Q: What is the target, and where does the binder sit?

A: It is a DUF1937 family protein from Azospirillum. The site is mostly helical, with alanine, leucine and methionine side chains alongside charged ones. All structures and binding effects here are computed predictions, not measurements.

Q: The target sequence is: MSFWYLATPYSLYAGGIDAAFRAACEQAAILLRSGIAVLSPIAHSHPISIHGGIDPLSHAIWLKADAPFMAAANGLIVCKLPGWTESYGVAEEIKAFEAMGKRVHYMQPGVVPAALLPDPEVLTATTCPLEMLG

The starting minibinder, our first parent, is: QDYEGMDPVSFAIAMVKDYKLDLDNKEFIEMYIFIAELYEEAGEDDIDDEEIIEATLKEFGLN

Structure prediction before any mutation:
Amino acid sequence: MSFWYLATPYSLYAGGIDAAFRAACEQAAILLRSGIAVLSPIAHSHPISIHGGIDPLSHAIWLKADAPFMAAANGLIVCKLPGWTESYGVAEEIKAFEAMGKRVHYMQPGVVPAALLPDPEVLTATTCPLEMLG
Amino acid sequence: QDYEGMDPVSFAIAMVKDYKLDLDNKEFIEMYIFIAELYEEAGEDDIDDEEIIEATLKEFGLN
């Protein structure tokens, strides 16, 4: 059993870190509903920082907290939310996963990468009436 | 070697290439975290790339 690591922009996201958190959660949910096991480090760290009283922009604490998940992840999914190309965090995650020889997949917001979809039979796709008609 | 201006992940990648390091994924992540900590200890001061390299190789027993 494995999972994907979801990269999205955070510290420089337009609208601020709360908007970045909500966007990360929305994209993770889209992937999860499609049967893709994913962990968003932002969805994990942001509520802990806010409710646990840790600086959400602390580089050292969150870099160390993320390390076990990055090491265990099957690969990286990069969601192309606005500003993703200017995000130092996303750029560092791409570099690290590529250096580890792990797969990096890219997605447009809201669009599940086709290569990651489970077997359609596992998803219990609705049987198409056209198949019954021949 | 031109390590100037590199972020910690890029620095670690360059070291793996230049010193032909054989690291598993956990060791690689630990190494660039160590480099990031050295950057933070230096603060606003420039830290010598050779000093970073030497400290990192020593910490991971690679020298």
């Amino acid at each position: 059993m494995s999972f994907w690591y979801l990269a999205t922009p955070y510290s420089l996201y337009a609208g601020g870190i709360d908007a970045a958190f909500r966007a990360a959660c929305e994209q993770a949910a889209i992937l999860l509903r499609s049967g893709i096991a994913v962990l968003s480090p932002i969805a994990h760290s942001h509520p802990i920082s806010i409710h646990g009283g840790i600086d959400p922009l602390s580089h050292a604490i969150w870099l160390k907290a993320d390390a076990p998940f990055m090491a265990a992840a099957n690969g990286l999914i990069v969601c192309k939310l606005p500003g993703w190309t200017e995000s130092y965090g996303v750029a560092e995650e791409i570099k690290a996963f590529e250096a580890m020889g792990k797969r990096v997949h890219y997605m447009q917001p809201g669009v599940v990468p086709a290569a990651l979809l489970p077997d359609p039979e596992v998803l219990t796709a609705t049987t198409c009436p056209l198949e019954m008609l021949g | 070697q031109d390590y100037e201006g590199m972020d910690p992940v890029s620095f670690a990648i360059a070291m793996v290439k230049d010193y032909k390091l054989d690291l598993d994924n956990k060791e690689f992540i630990e190494m660039y975290i160590f480099i990031a900590e050295l950057y933070e200890e230096a603060g606003e001061d420039d830290i010598d790339d050779e000093e970073i390299i030497e400290a990192t190789l020593k910490e991971f027993g690679l020298n």

What does the binder substitution Y32D do?

A: It is predicted to impair binding severely. In the parent, Y32 in helix 2 rests against target A96, whereas the mutant cannot be placed reliably. Trading an aromatic ring for a short, charged side chain probably suits this nonpolar spot poorly.

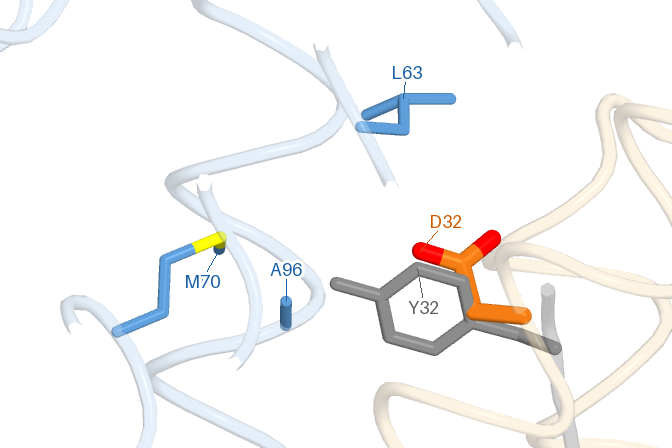
Y32D near target L63, M70 and A96, with the old side chain gray, the new one orange and target residues blue. The close-ups each come from a single predicted structure, whose polar contacts are dashed; some don't hold up in repeat predictions, and the text doesn't count them.

Q: What about F28D?

A: Predicted binding is greatly reduced. F28, also in helix 2, covers target A96, A99 and M100. No dependable pose emerges with aspartate, plausibly because burying a carboxylate against these nonpolar residues is costly.

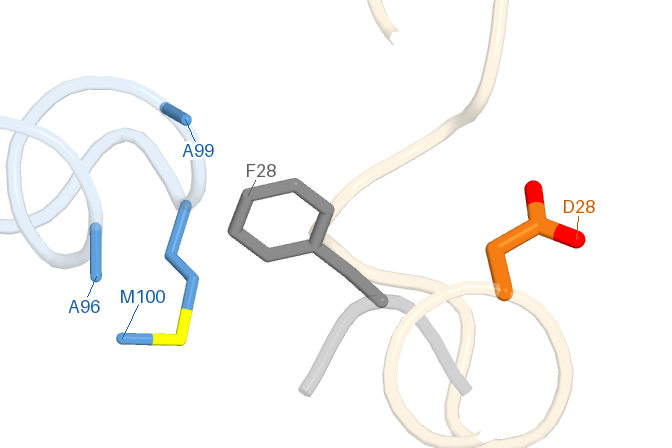
F28D, laid onto the parent's pose, with target A96, A99 and M100.

Q: And N25D+I29V?

A: The pair is computed to be strongly unfavorable. In the parent's helix 2, N25 touches target M100, and I29 meets A67, M70, A71 and M100. The mutant's placement is uncertain, and either the added charge or the shorter side chain could be responsible.

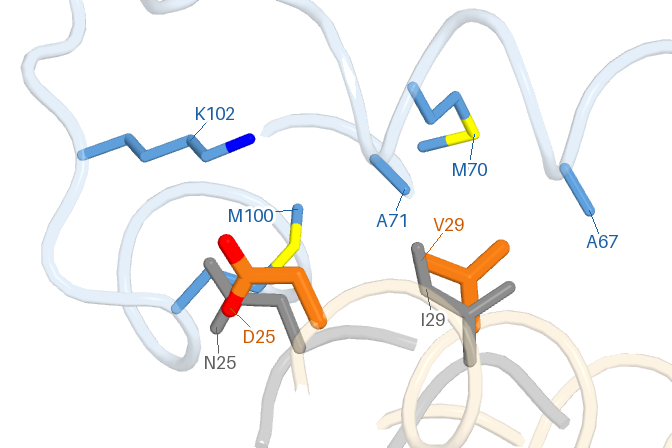
N25D+I29V with target A67, M70, A71, M100 and K102.

Q: How does F28W+E40F fare?

A: Predicted binding is sharply reduced, with no trustworthy pose. Tryptophan may be too bulky where F28 meets target A96, A99 and M100. However, E40 in helix 2, which only grazes target H59 and A60, changes too, so neither substitution can be singled out.

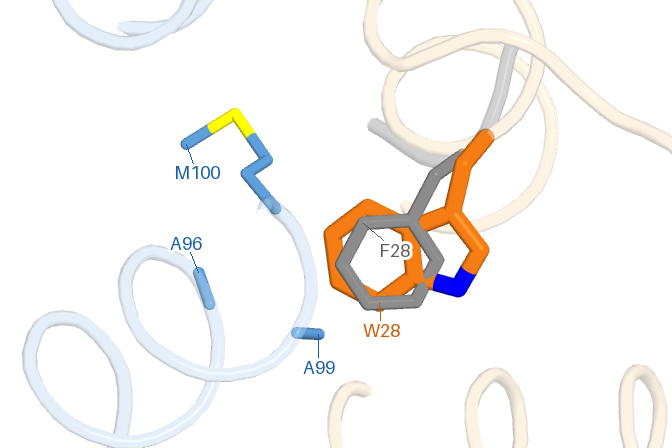
F28W with target A96, A99 and M100.

Q: What happens with D7S+V16R?

A: This mutant is predicted to improve binding greatly, and it becomes the parent. Loop residue D7 forms a salt bridge with target K95 but sits near the like-charged E92. Serine gives up the bridge and hydrogen-bonds to E92, presumably relieving repulsion. In helix 1, V16 has no lasting contact, while the longer arginine lies against target A99 and hydrogen-bonds to its backbone. Either substitution, or both, may account for the gain.

Elsewhere in the binder, N25 gains a hydrogen bond to the target's M100 backbone, Y32 reaches target L63, and I33 reaches A67. F28 loses target A96 and M100, and I29 loses M70.

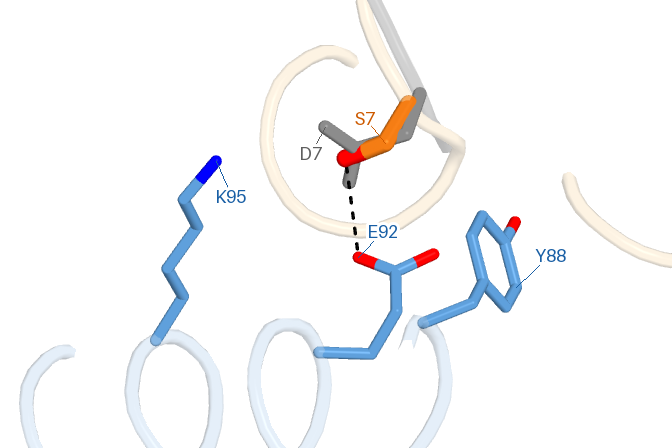
D7S with target Y88, E92 and K95.

Q: What does Y32A do to this parent?

A: It is computed to be highly unfavorable. The tyrosine leans on target L63, but alanine keeps no steady contact, and binder E40 also loses its packing against target A60. As with aspartate, the missing ring seems to matter.

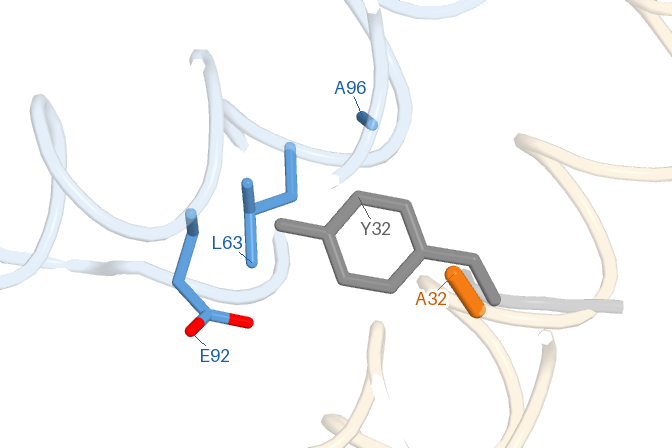
Y32A with target L63, E92 and A96.

Q: And I13F?

A: Predicted binding is much reduced. I13 in helix 1 sits against target A99, and the mutant has no convincing placement. The rigid ring may need more room than this spot offers.

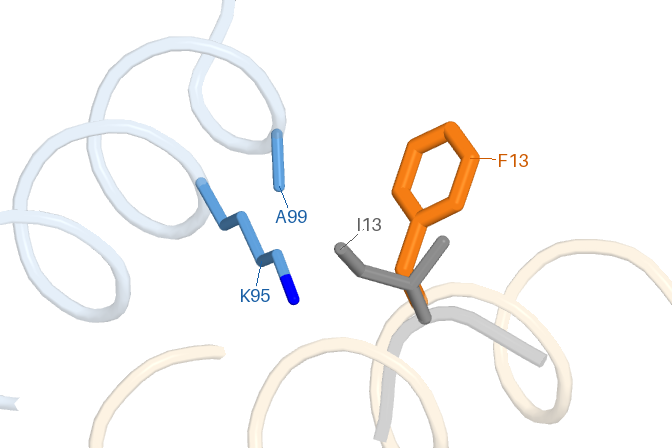
I13F with target K95 and A99.

Q: What about I33V?

A: Predicted binding is improved, so this substitution joins D7S+V16R in the parent. Valine in helix 2 keeps isoleucine's contacts with target L63 and K64 but gives up A67, while binder Y32 regains target A96. The smaller side chain may let the neighboring ring settle more closely.

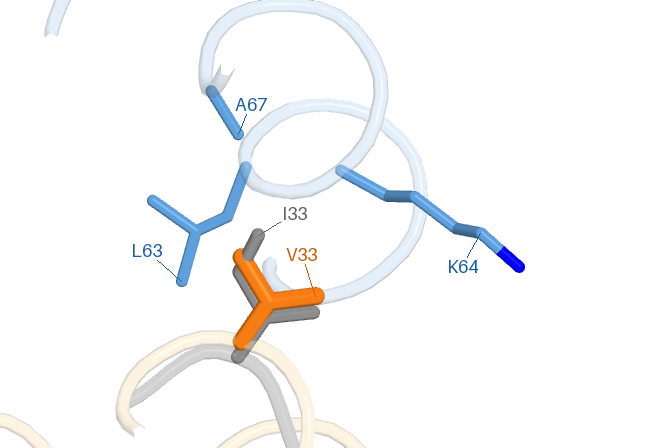
I33V with target L63, K64 and A67.

Q: How does P8L+F28L compare?

A: It is predicted to impair binding substantially. Position 8 in helix 1 only brushes target Y88 and E92, plus H59 as leucine, and L28 meets target A99 just as F28 does. The losses appear elsewhere: binder I13 leaves target K95, and Y32 leaves A96. That suggests shifted packing, without revealing which substitution causes it.

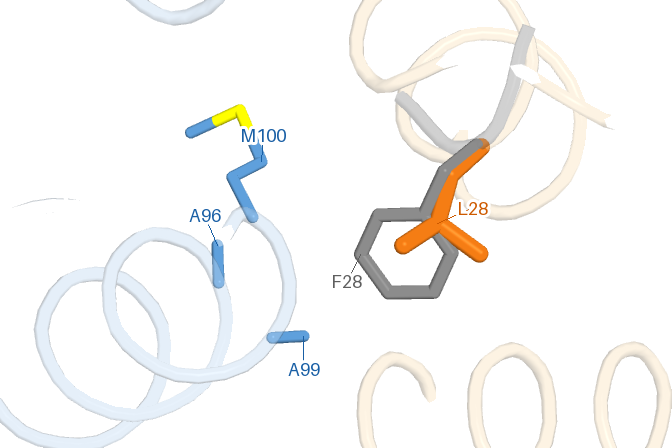
F28L with target A96, A99 and M100.

Q: And P8A+V9Y?

A: The combination is computed to be very unfavorable and yields no reliable pose. P8 hardly meets the target, but V9 in helix 1 nestles against target E92, K95 and A96. Crowding by tyrosine is plausible, though losing proline could also alter the helix.

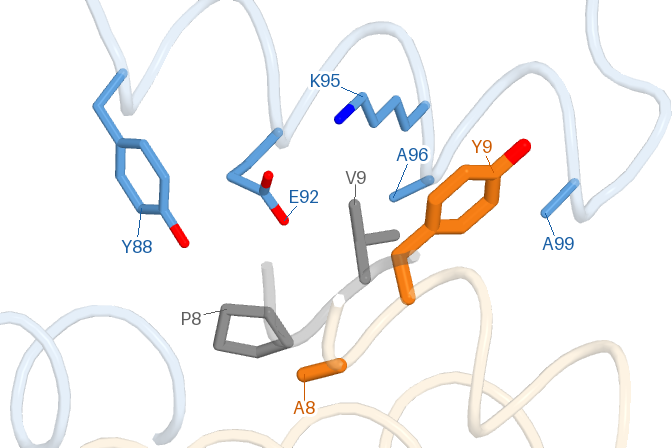
P8A+V9Y with target Y88, E92, K95, A96 and A99.

Q: What comes of V9A+E37Q?

A: Predicted binding is essentially unchanged, and the parent stays. A9 loses target A96 but keeps E92 and K95, and its backbone hydrogen-bonds to E92. In helix 2, Q37 trades glutamate's salt bridge with target K64 for packing against A60. Binder S7 also gains a hydrogen bond to target K95, so gains and losses may cancel.

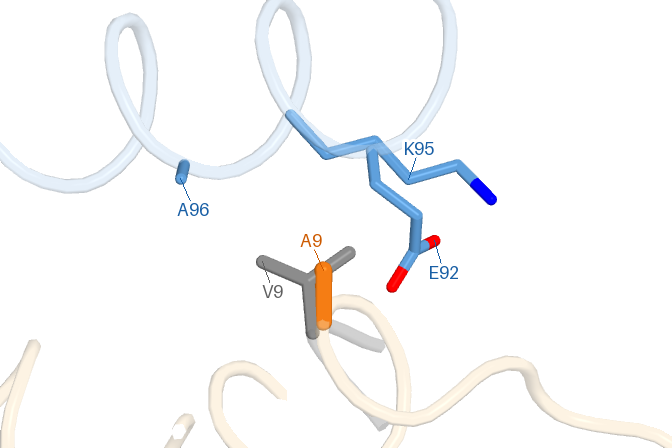
V9A with target E92, K95 and A96.

Q: What does V33A do?

A: It is computed to be about neutral and is not kept. Alanine retains target L63 but loses K64. In possible compensation, binder I29 reaches target M70, and Y32 both touches and hydrogen-bonds to target H59.

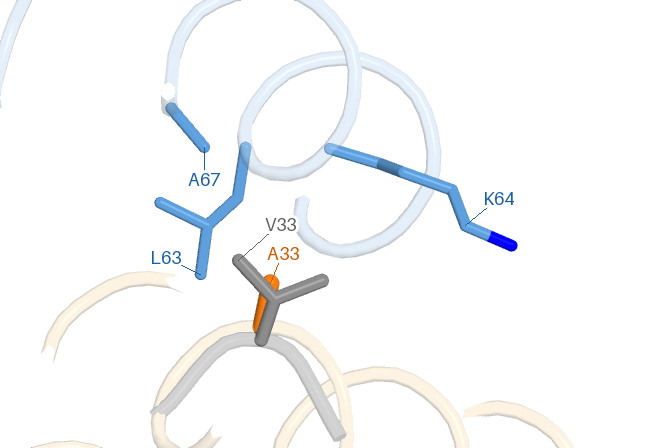
V33A with target L63, K64 and A67.

Q: How about V9Y+K26F?

A: Predicted binding is greatly reduced, and the pose is uncertain. V9 fits against target E92, K95 and A96, whereas K26 in helix 2 merely skims A71. Both mutants containing V9Y fare badly, which points to tyrosine's bulk, although neither isolates it.

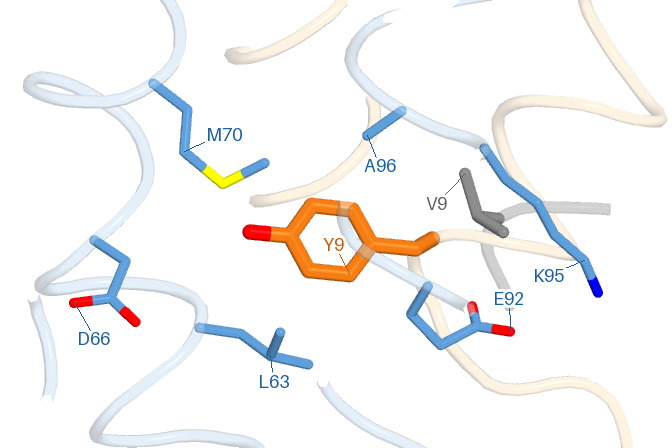
V9Y with target L63, D66, M70, E92, K95 and A96.

Q: And F28M+E40D?

A: These substitutions are predicted to impair binding heavily, leaving no credible placement. In the parent, F28 touches target A99, while E40 hydrogen-bonds to target S58 and the backbone of A60, and also rests against A60. Aspartate may fall short of those partners, or flexible methionine may replace the ring poorly.

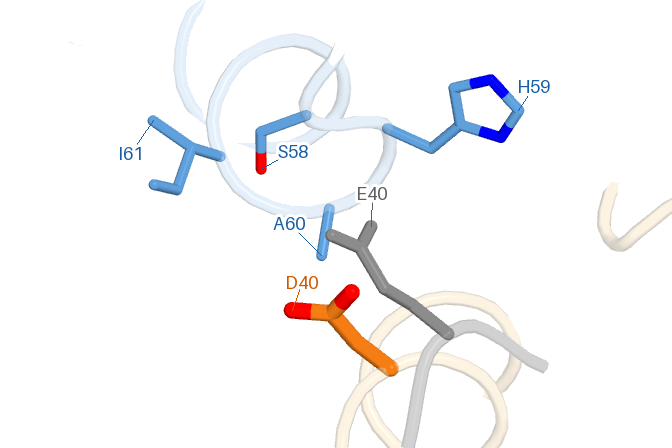
E40D with target S58, H59, A60 and I61.

Q: What is the effect of I29F?

A: It is computed to be strongly unfavorable. Phenylalanine keeps isoleucine's contacts with target A67 and M100 and adds M70, A71 and A96, while binder Y32 loses A96. The new ring may displace the tyrosine, but the contacts alone do not explain so large a drop.

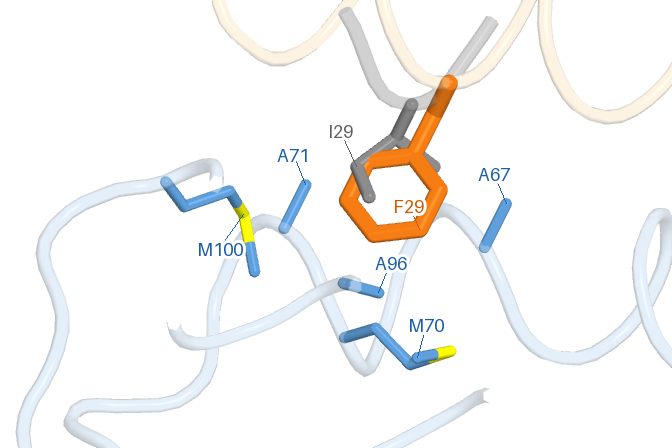
I29F with target A67, M70, A71, A96 and M100.

Q: And I29L+Y32F?

A: Predicted binding is about the same, so the parent is retained. L29 adds target M70 and A71 to A67 and M100. F32 keeps target L63 and A96 but, lacking the hydroxyl, lies against E92 without a hydrogen bond. Binder S7 loses its bond to E92 too. These bonds appear dispensable here, perhaps offset by extra packing.

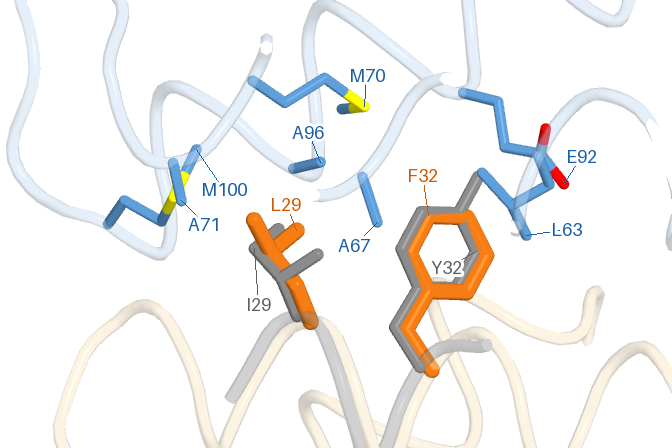
I29L+Y32F with target L63, A67, M70, A71, E92, A96 and M100.

Q: Which design comes out best overall?

A: It carries D7S+V16R+I33V, with a confidently modelled interface and predicted binding greatly improved over the start. Its sequence is: QDYEGMSPVSFAIAMRKDYKLDLDNKEFIEMYVFIAELYEEAGEDDIDDEEIIEATLKEFGLN

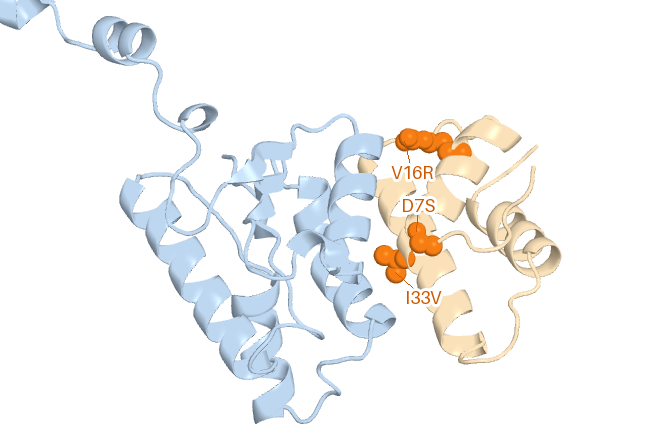
The final complex, with the target pale blue, the binder pale orange and side chains that differ from the start as orange spheres.

Q: What does this target want from a binder?

A: The predictions favor closely sized nonpolar side chains over target L63, A67, A96, A99 and M100. On the binder, that means an aromatic ring at 32, isoleucine or possibly leucine at 29, isoleucine at 13, and valine or alanine at 33 and probably at 9. Phenylalanine is the safest choice at 28, though only aspartate is tested there alone.

Around this core, they favor serine at 7, near target E92, together with arginine at 16, reaching the A99 backbone. Binder S10, N25 and E40 supply further hydrogen bonds, while the salt bridge from E37 to target K64 looks negotiable. They disfavor aspartate at 28 or 32, removing the ring at 32, and adding rings at 13, 29 and probably 9.